# Fitting a helical minibinder to a PaaI family thioesterase

An exposed β-sheet poses an awkward chemical problem: a binder must cover its greasy side chains while accommodating the charged and hydroxyl groups among them. The target here, a PaaI family thioesterase from Pseudonocardiaceae, offers such a surface beside a polar loop. Every effect described rests on a computer's assessment of a modelled interface, so neither structures nor outcomes are measured.

Target sequence: MTTTNQHPGEDLPDLERRIPSEYRPLAQEGFLGYLGGIWVRQADGCVDTCLLIAADHLNPNGTVHGGVLLSLLDYTLGATAEAALGQGTGRHPATISLTTHFLAAADRRDLLFGTAQVLRRTRTLSFVEGQVSSGGRPVASASAVFRNPALA

Starting binder: MIESPEQHERRERRDREIDPRVFAMALQVIIAAARAKGGDAMVYKALKEFEEAGDDLEAVERLINRLLA

The binder has 69 residues, and every residue numbered higher belongs to the target. Its first helix lays Val22, Met25, Ala26 and Val29 across the target's strands, around Ile96, Leu119, Phe127 and Val145, while Arg21 pairs with Glu129. Its third helix brings Leu57, Glu61 and Asn65 to the target loop carrying Thr122 and Thr124.

## Round 1: Val22→Ile and Met25→Gln

Val22→Ile with Met25→Gln, versus the starting design: predicted binding is far weaker. Ile22 keeps valine's contacts with the target's Leu119, Arg120 and Phe127. Gln25 still meets Phe127 and Ser143 and hydrogen-bonds to the Val128 backbone, but loses methionine's reach to Ala144 and Val145. A polar amide probably suits this largely greasy patch poorly, though either substitution could contribute. Neither is kept.

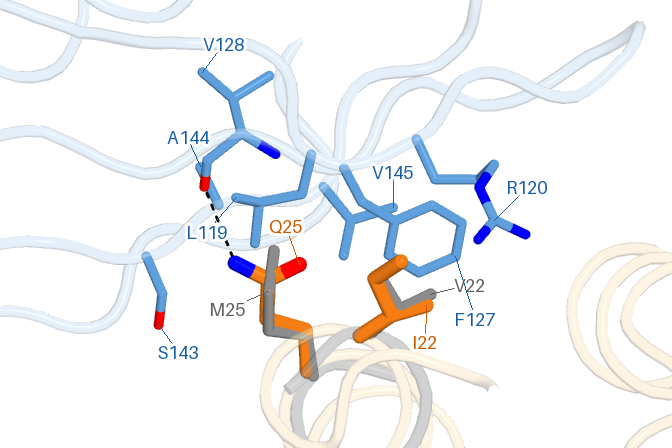
Val22→Ile and Met25→Gln near target Leu119, Phe127 and Val145, with old side chains gray, new ones orange and target residues blue. Here and below, any dashes link polar atoms that lie close in one sampled model; the text counts only contacts that most of the models share.

## Round 2: Arg21→Tyr and Glu61→Val

Next come Arg21→Tyr and Glu61→Val, and modelled binding worsens sharply. Tyr21 gives up the salt bridge to the target's Glu129 and finds no lasting partner. Val61 touches Thr122, Leu125 and Phe127 but cannot make glutamate's hydrogen bonds to the loop. A new salt bridge from binder Asp19 to Arg120 apparently fails to compensate, and the pair is dropped.

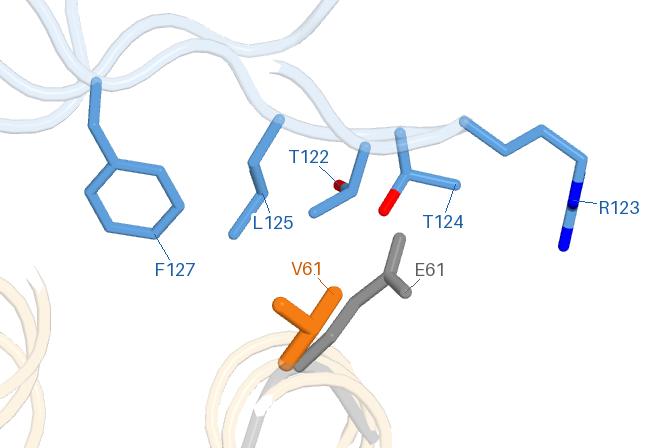
Glu61→Val beside target Thr122, Thr124 and Leu125.

## Round 3: Leu57→Phe and Leu68→Val

Binding after Leu57→Phe and Leu68→Val is predicted to be about unchanged. Phe57 adds the target's Phe127 to its neighbors Arg120 and Thr122. Val68 stays against Ile96, and its backbone hydrogen-bonds to Arg147. Extra contacts need not make a better design, and the starting sequence stays.

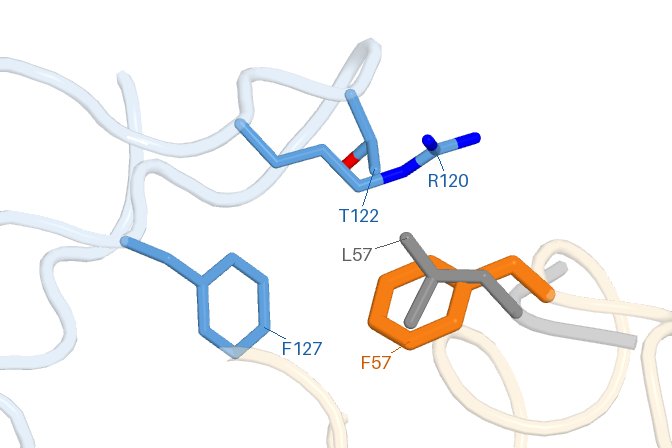
Leu57→Phe among target Arg120, Thr122 and Phe127.

## Round 4: Asp19→Leu and Glu61→Gly

Where Asp19→Leu and Glu61→Gly are made, computed affinity is roughly preserved. Gly61 loses the hydrogen bonds to the target's Thr122 and Thr124, and binder Gln28 loses its bond to Thr99. Meanwhile Leu19 rests against Arg120, where aspartate had no stable contact, and binder Ile18, Leu57 and Glu58 gain contacts. These changes may cancel, or the lost bonds may be worth little. Neither substitution is adopted.

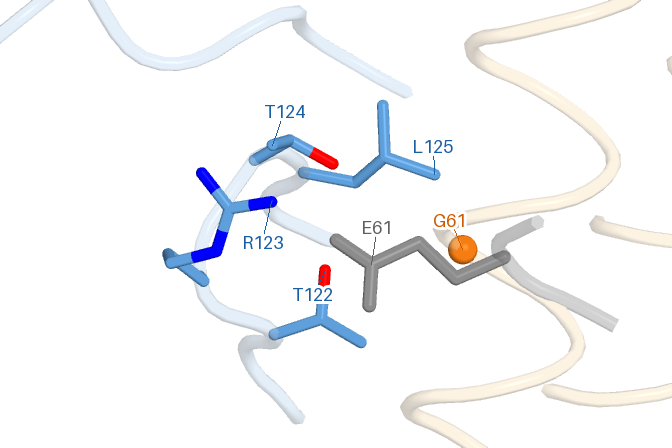
Glu61→Gly beside target Thr122, Thr124 and Leu125.

## Round 5: Asp15→Glu and Val22→Ala

Put simply, Asp15→Glu with Val22→Ala is expected to make the binder stick less tightly. Glu15 only grazes the target's Arg120, while Ala22 keeps Arg120 and Phe127 but loses Leu119. Alanine may be too small to fill valine's space. The pair is discarded.

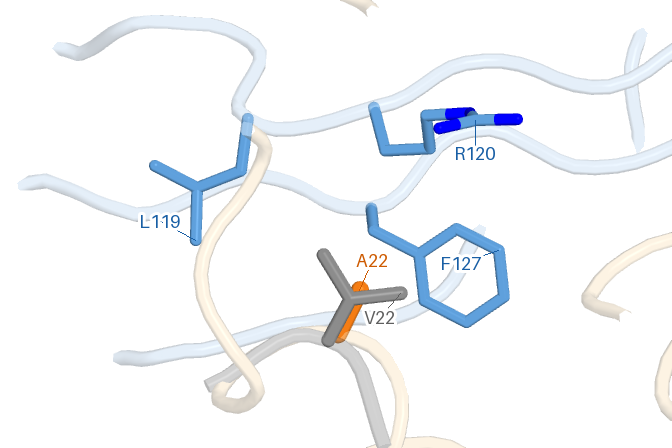
Val22→Ala facing target Leu119, Arg120 and Phe127.

## Round 6: Asp15→Glu and Met25→Gln

Against the best design so far, Asp15→Glu with Met25→Gln gives weaker predicted binding. Position 15 has no persistent target contact before or after, so suspicion falls on Gln25, which again gains the Val128 backbone bond and loses Ala144 and Val145. The decline is milder than in round 1, hinting that Ile22 carries its own cost there. Both substitutions are set aside.

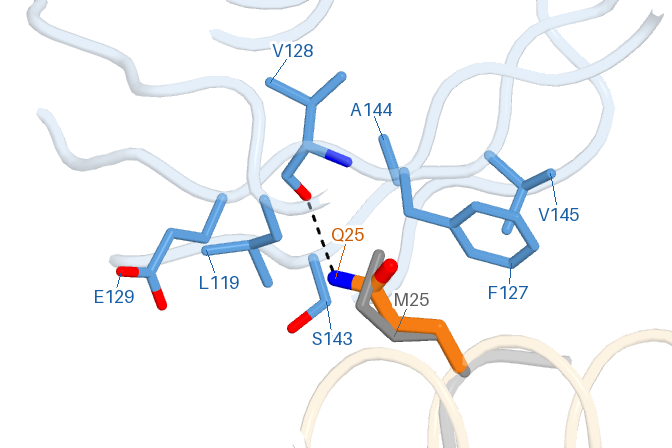
Met25→Gln over target Phe127, Val128, Ala144 and Val145.

## Round 7: Asp19→Thr and Leu57→Met

This time the substitutions are Asp19→Thr and Leu57→Met, and modelled binding improves. Thr19 hydrogen-bonds to the target's Arg120, engaging a previously idle position. Met57 trades Arg120 and Thr122 for Phe127, and binder Ile18 gains Leu119. Threonine's hydroxyl can accept a bond from arginine, and methionine sits comfortably against aromatic rings, so either could help. Both are carried forward.

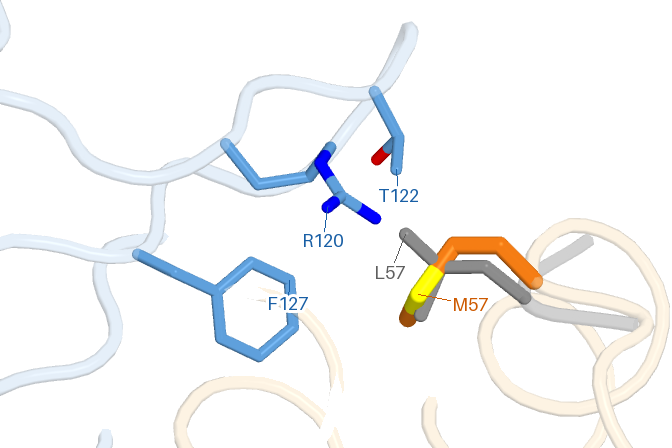
Leu57→Met near target Arg120, Thr122 and Phe127.

## Round 8: Met25→Leu and Val29→Ala

After Met25→Leu and Val29→Ala, predicted binding is reduced. Leu25 retains the target's Phe127 and Ser143 but misses Ala144 and Val145. Ala29 merely brushes Ile96, Ser97 and Val145, whereas valine rests against both Ile96 and Val145. Both replacements are nonpolar, which suggests that reach and shape matter alongside greasiness. Neither is retained.

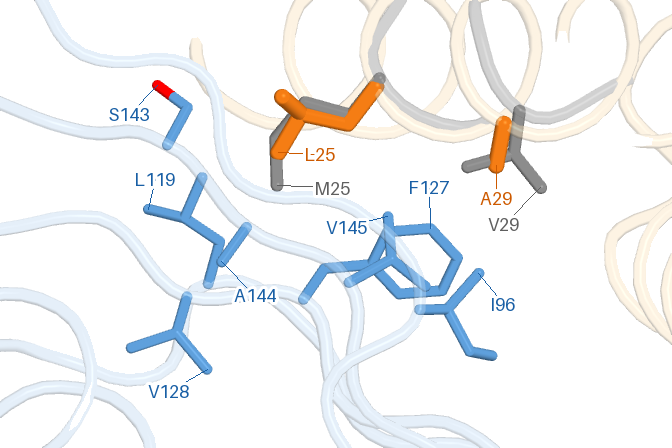
Met25→Leu and Val29→Ala across target Ile96, Phe127 and Val145.

## Round 9: Arg21→Asn and Met57→Tyr

With Arg21→Asn and Met57→Tyr, computed affinity falls steeply. Short, neutral Asn21 cannot form the salt bridge to the target's Glu129, and Tyr57 leaves Phe127 for Arg120. As in round 2, losing that bridge accompanies a large decline, although neither round isolates it. The round 7 design stands.

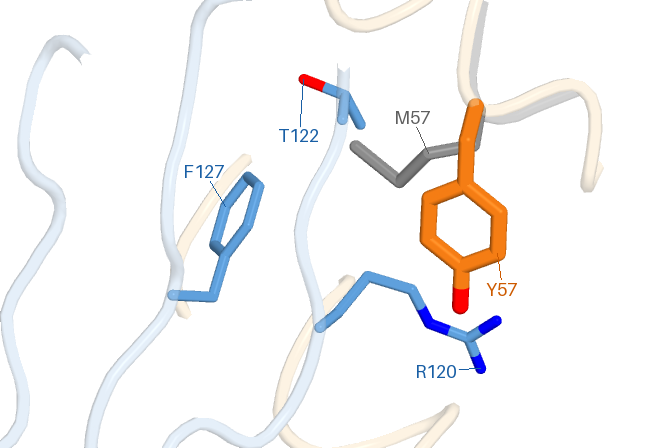
Met57→Tyr near target Arg120, Thr122 and Phe127.

## Round 10: Val22→Leu and Met25→Ile

In short, Val22→Leu with Met25→Ile is predicted to loosen the binder's grip greatly. Leu22 loses the target's Leu119, and Ile25 loses Ala144 and Val145. Binder Thr19 also parts from Arg120, and Val29 from Ile96, so the altered shapes may unsettle how the whole helix sits. The pair is rejected.

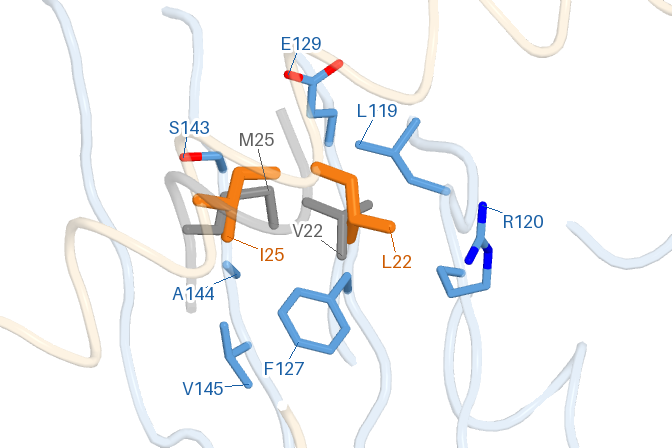
Val22→Leu and Met25→Ile against target Leu119, Phe127 and Ser143.

## Round 11: Val22→Phe and Met25→Ser

Val22→Phe with Met25→Ser, versus the best design so far: far weaker in the prediction. The binder cannot be placed reliably, so there are no new contacts to interpret. Plausibly, phenylalanine crowds valine's spot beside the target's Phe127 while serine leaves methionine's patch uncovered. Neither goes forward.

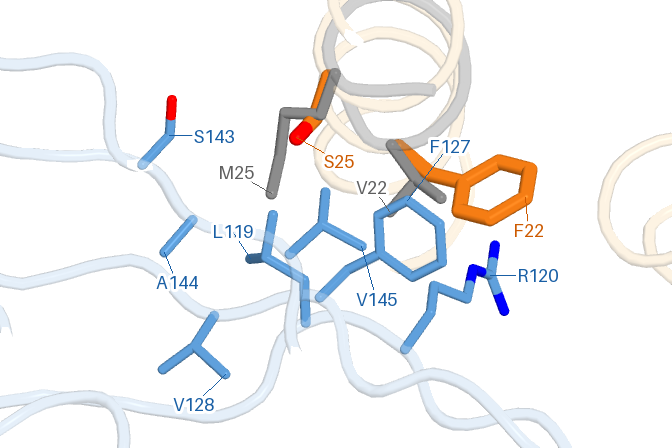
Val22→Phe and Met25→Ser with target Leu119, Phe127 and Val145.

## Round 12: Met25→Asn and Glu61→Leu

Here the pair is Met25→Asn and Glu61→Leu, and computed binding worsens greatly. Again the binder's placement is too uncertain for contacts to explain the result. Chemically, a short amide replaces the side chain covering the target's strands, and a hydrocarbon replaces one that hydrogen-bonds to its loop. Both are dropped.

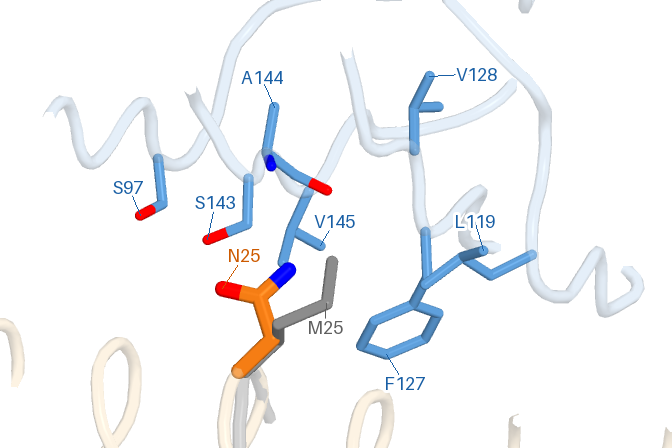
Met25→Asn with target Phe127, Ser143 and Val145.

## Round 13: Pro20→Arg and Met57→Leu

Binding after Pro20→Arg and Met57→Leu is predicted to improve. The restored Leu57 touches the target's Thr122 as well as Phe127, and binder Ile18 gains Arg120. Neither proline nor arginine at position 20 holds a target contact, so any effect there is presumably indirect. Proline lacks a backbone amide hydrogen, and replacing it may let the first helix settle more favorably. The two effects cannot be separated, and both substitutions are kept.

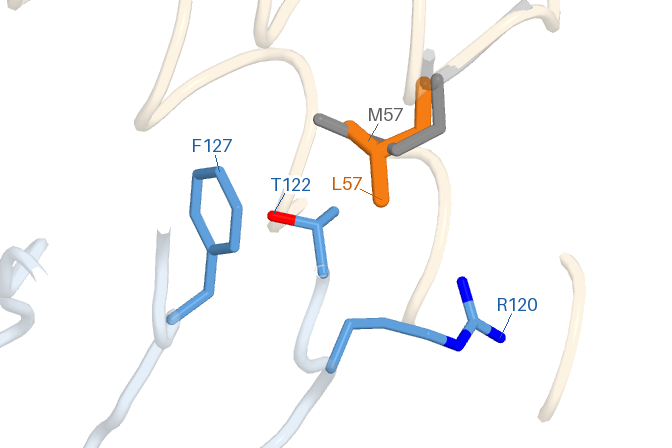
Met57→Leu beside target Arg120, Thr122 and Phe127.

## Round 14: Val22→Ile and Met25→Gly

Where Val22→Ile and Met25→Gly are introduced, expected affinity plunges. Ile22 keeps valine's partners, but Gly25, lacking a side chain, abandons the target's Phe127, Ser143 and Ala144 and scarcely reaches Val145. Binder Ile18 and Thr19 also lose Arg120. A gap in the middle of the interface is a likely contributor, and the pair is discarded.

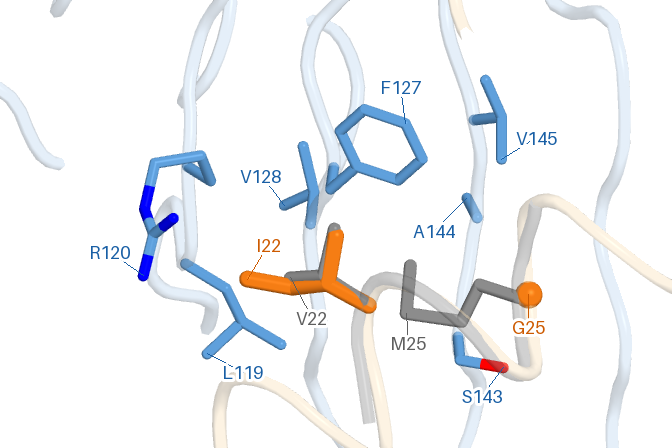
Val22→Ile and Met25→Gly over target Arg120, Phe127 and Val145.

## Round 15: Ala26→Trp and Glu61→Thr

Put simply, Ala26→Trp with Glu61→Thr makes the modelled binder stick far less tightly. Trp26 gains no partner beyond the target's Phe127, Thr61 only skims the loop that glutamate bonds to, and binder Leu57 loses Phe127. Since round 4 tolerates glycine at position 61, tryptophan's bulk is the likelier culprit, though this is unproven. Neither is kept.

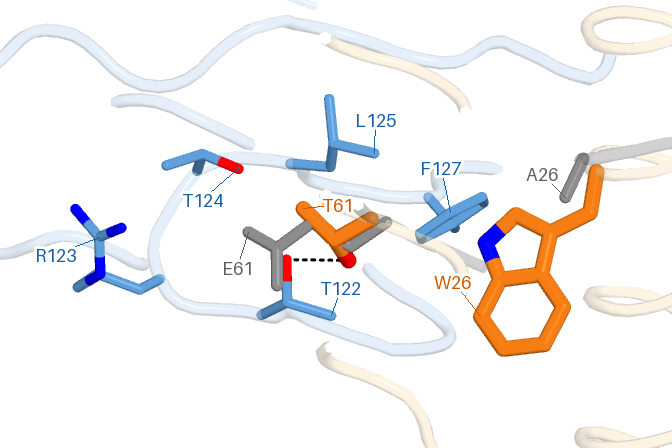
Ala26→Trp and Glu61→Thr near target Thr122, Thr124 and Phe127.

## Round 16: Val22→Arg and Val29→Ile

Compared with the best design so far, Val22→Arg with Val29→Ile gives far weaker predicted binding. Ile29 keeps the target's Ile96 and Val145 and adds Ser97. Arg22 loses Leu119 and puts a positive charge beside Arg120, which may repel it. Binder Thr19 loses its hydrogen bond, and Ala26 leaves Phe127. The pair is rejected.

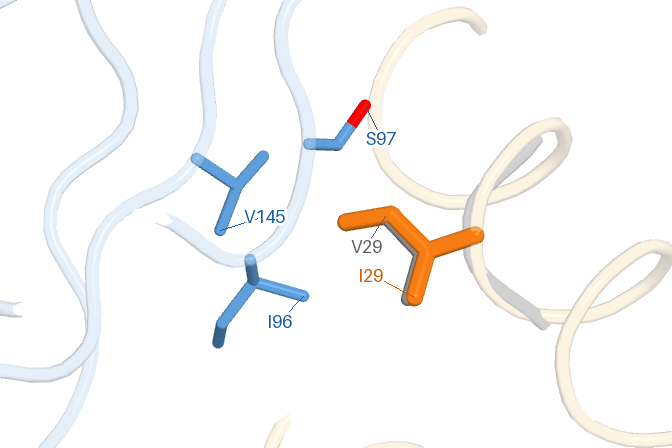
Val29→Ile against target Ile96, Ser97 and Val145.

## The resulting design: Asp19→Thr and Pro20→Arg

The best design overall comes from round 13: MIESPEQHERRERRDREITRRVFAMALQVIIAAARAKGGDAMVYKALKEFEEAGDDLEAVERLINRLLA

With position 57 back to leucine, it differs from the start only by Asp19→Thr and Pro20→Arg. Its predicted binding is far better, and its interface is modelled with confidence.

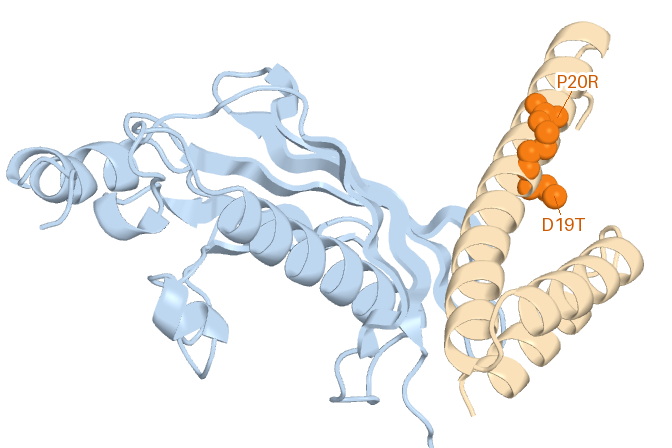
The final complex, with the target pale blue, the binder pale orange and the changed side chains, Thr19 and Arg20, as orange spheres.

## What this target wants from a binder

The predictions favor a closely fitted nonpolar center around the target's Phe127. Binder position 25 suits long, unbranched methionine, which reaches Ala144 and Val145, and position 22 suits compact valine against Leu119. Small Ala26 and medium-sized Val29 complete that face. Every round that alters these positions fares worse, though always with two substitutions at once.

Around the center, the predictions favor positive Arg21 opposite the target's Glu129, and Thr19 bonding to Arg120, together with arginine in place of proline at position 20. Position 57 accommodates nonpolar leucine, methionine or phenylalanine. Glu61 complements the loop's threonines, although its bonds appear dispensable in at least one setting.

The changes to avoid, by these predictions, are shortening, branching or adding polarity at position 25, resizing or charging position 22, adding bulk at position 26, and removing the charge at position 21.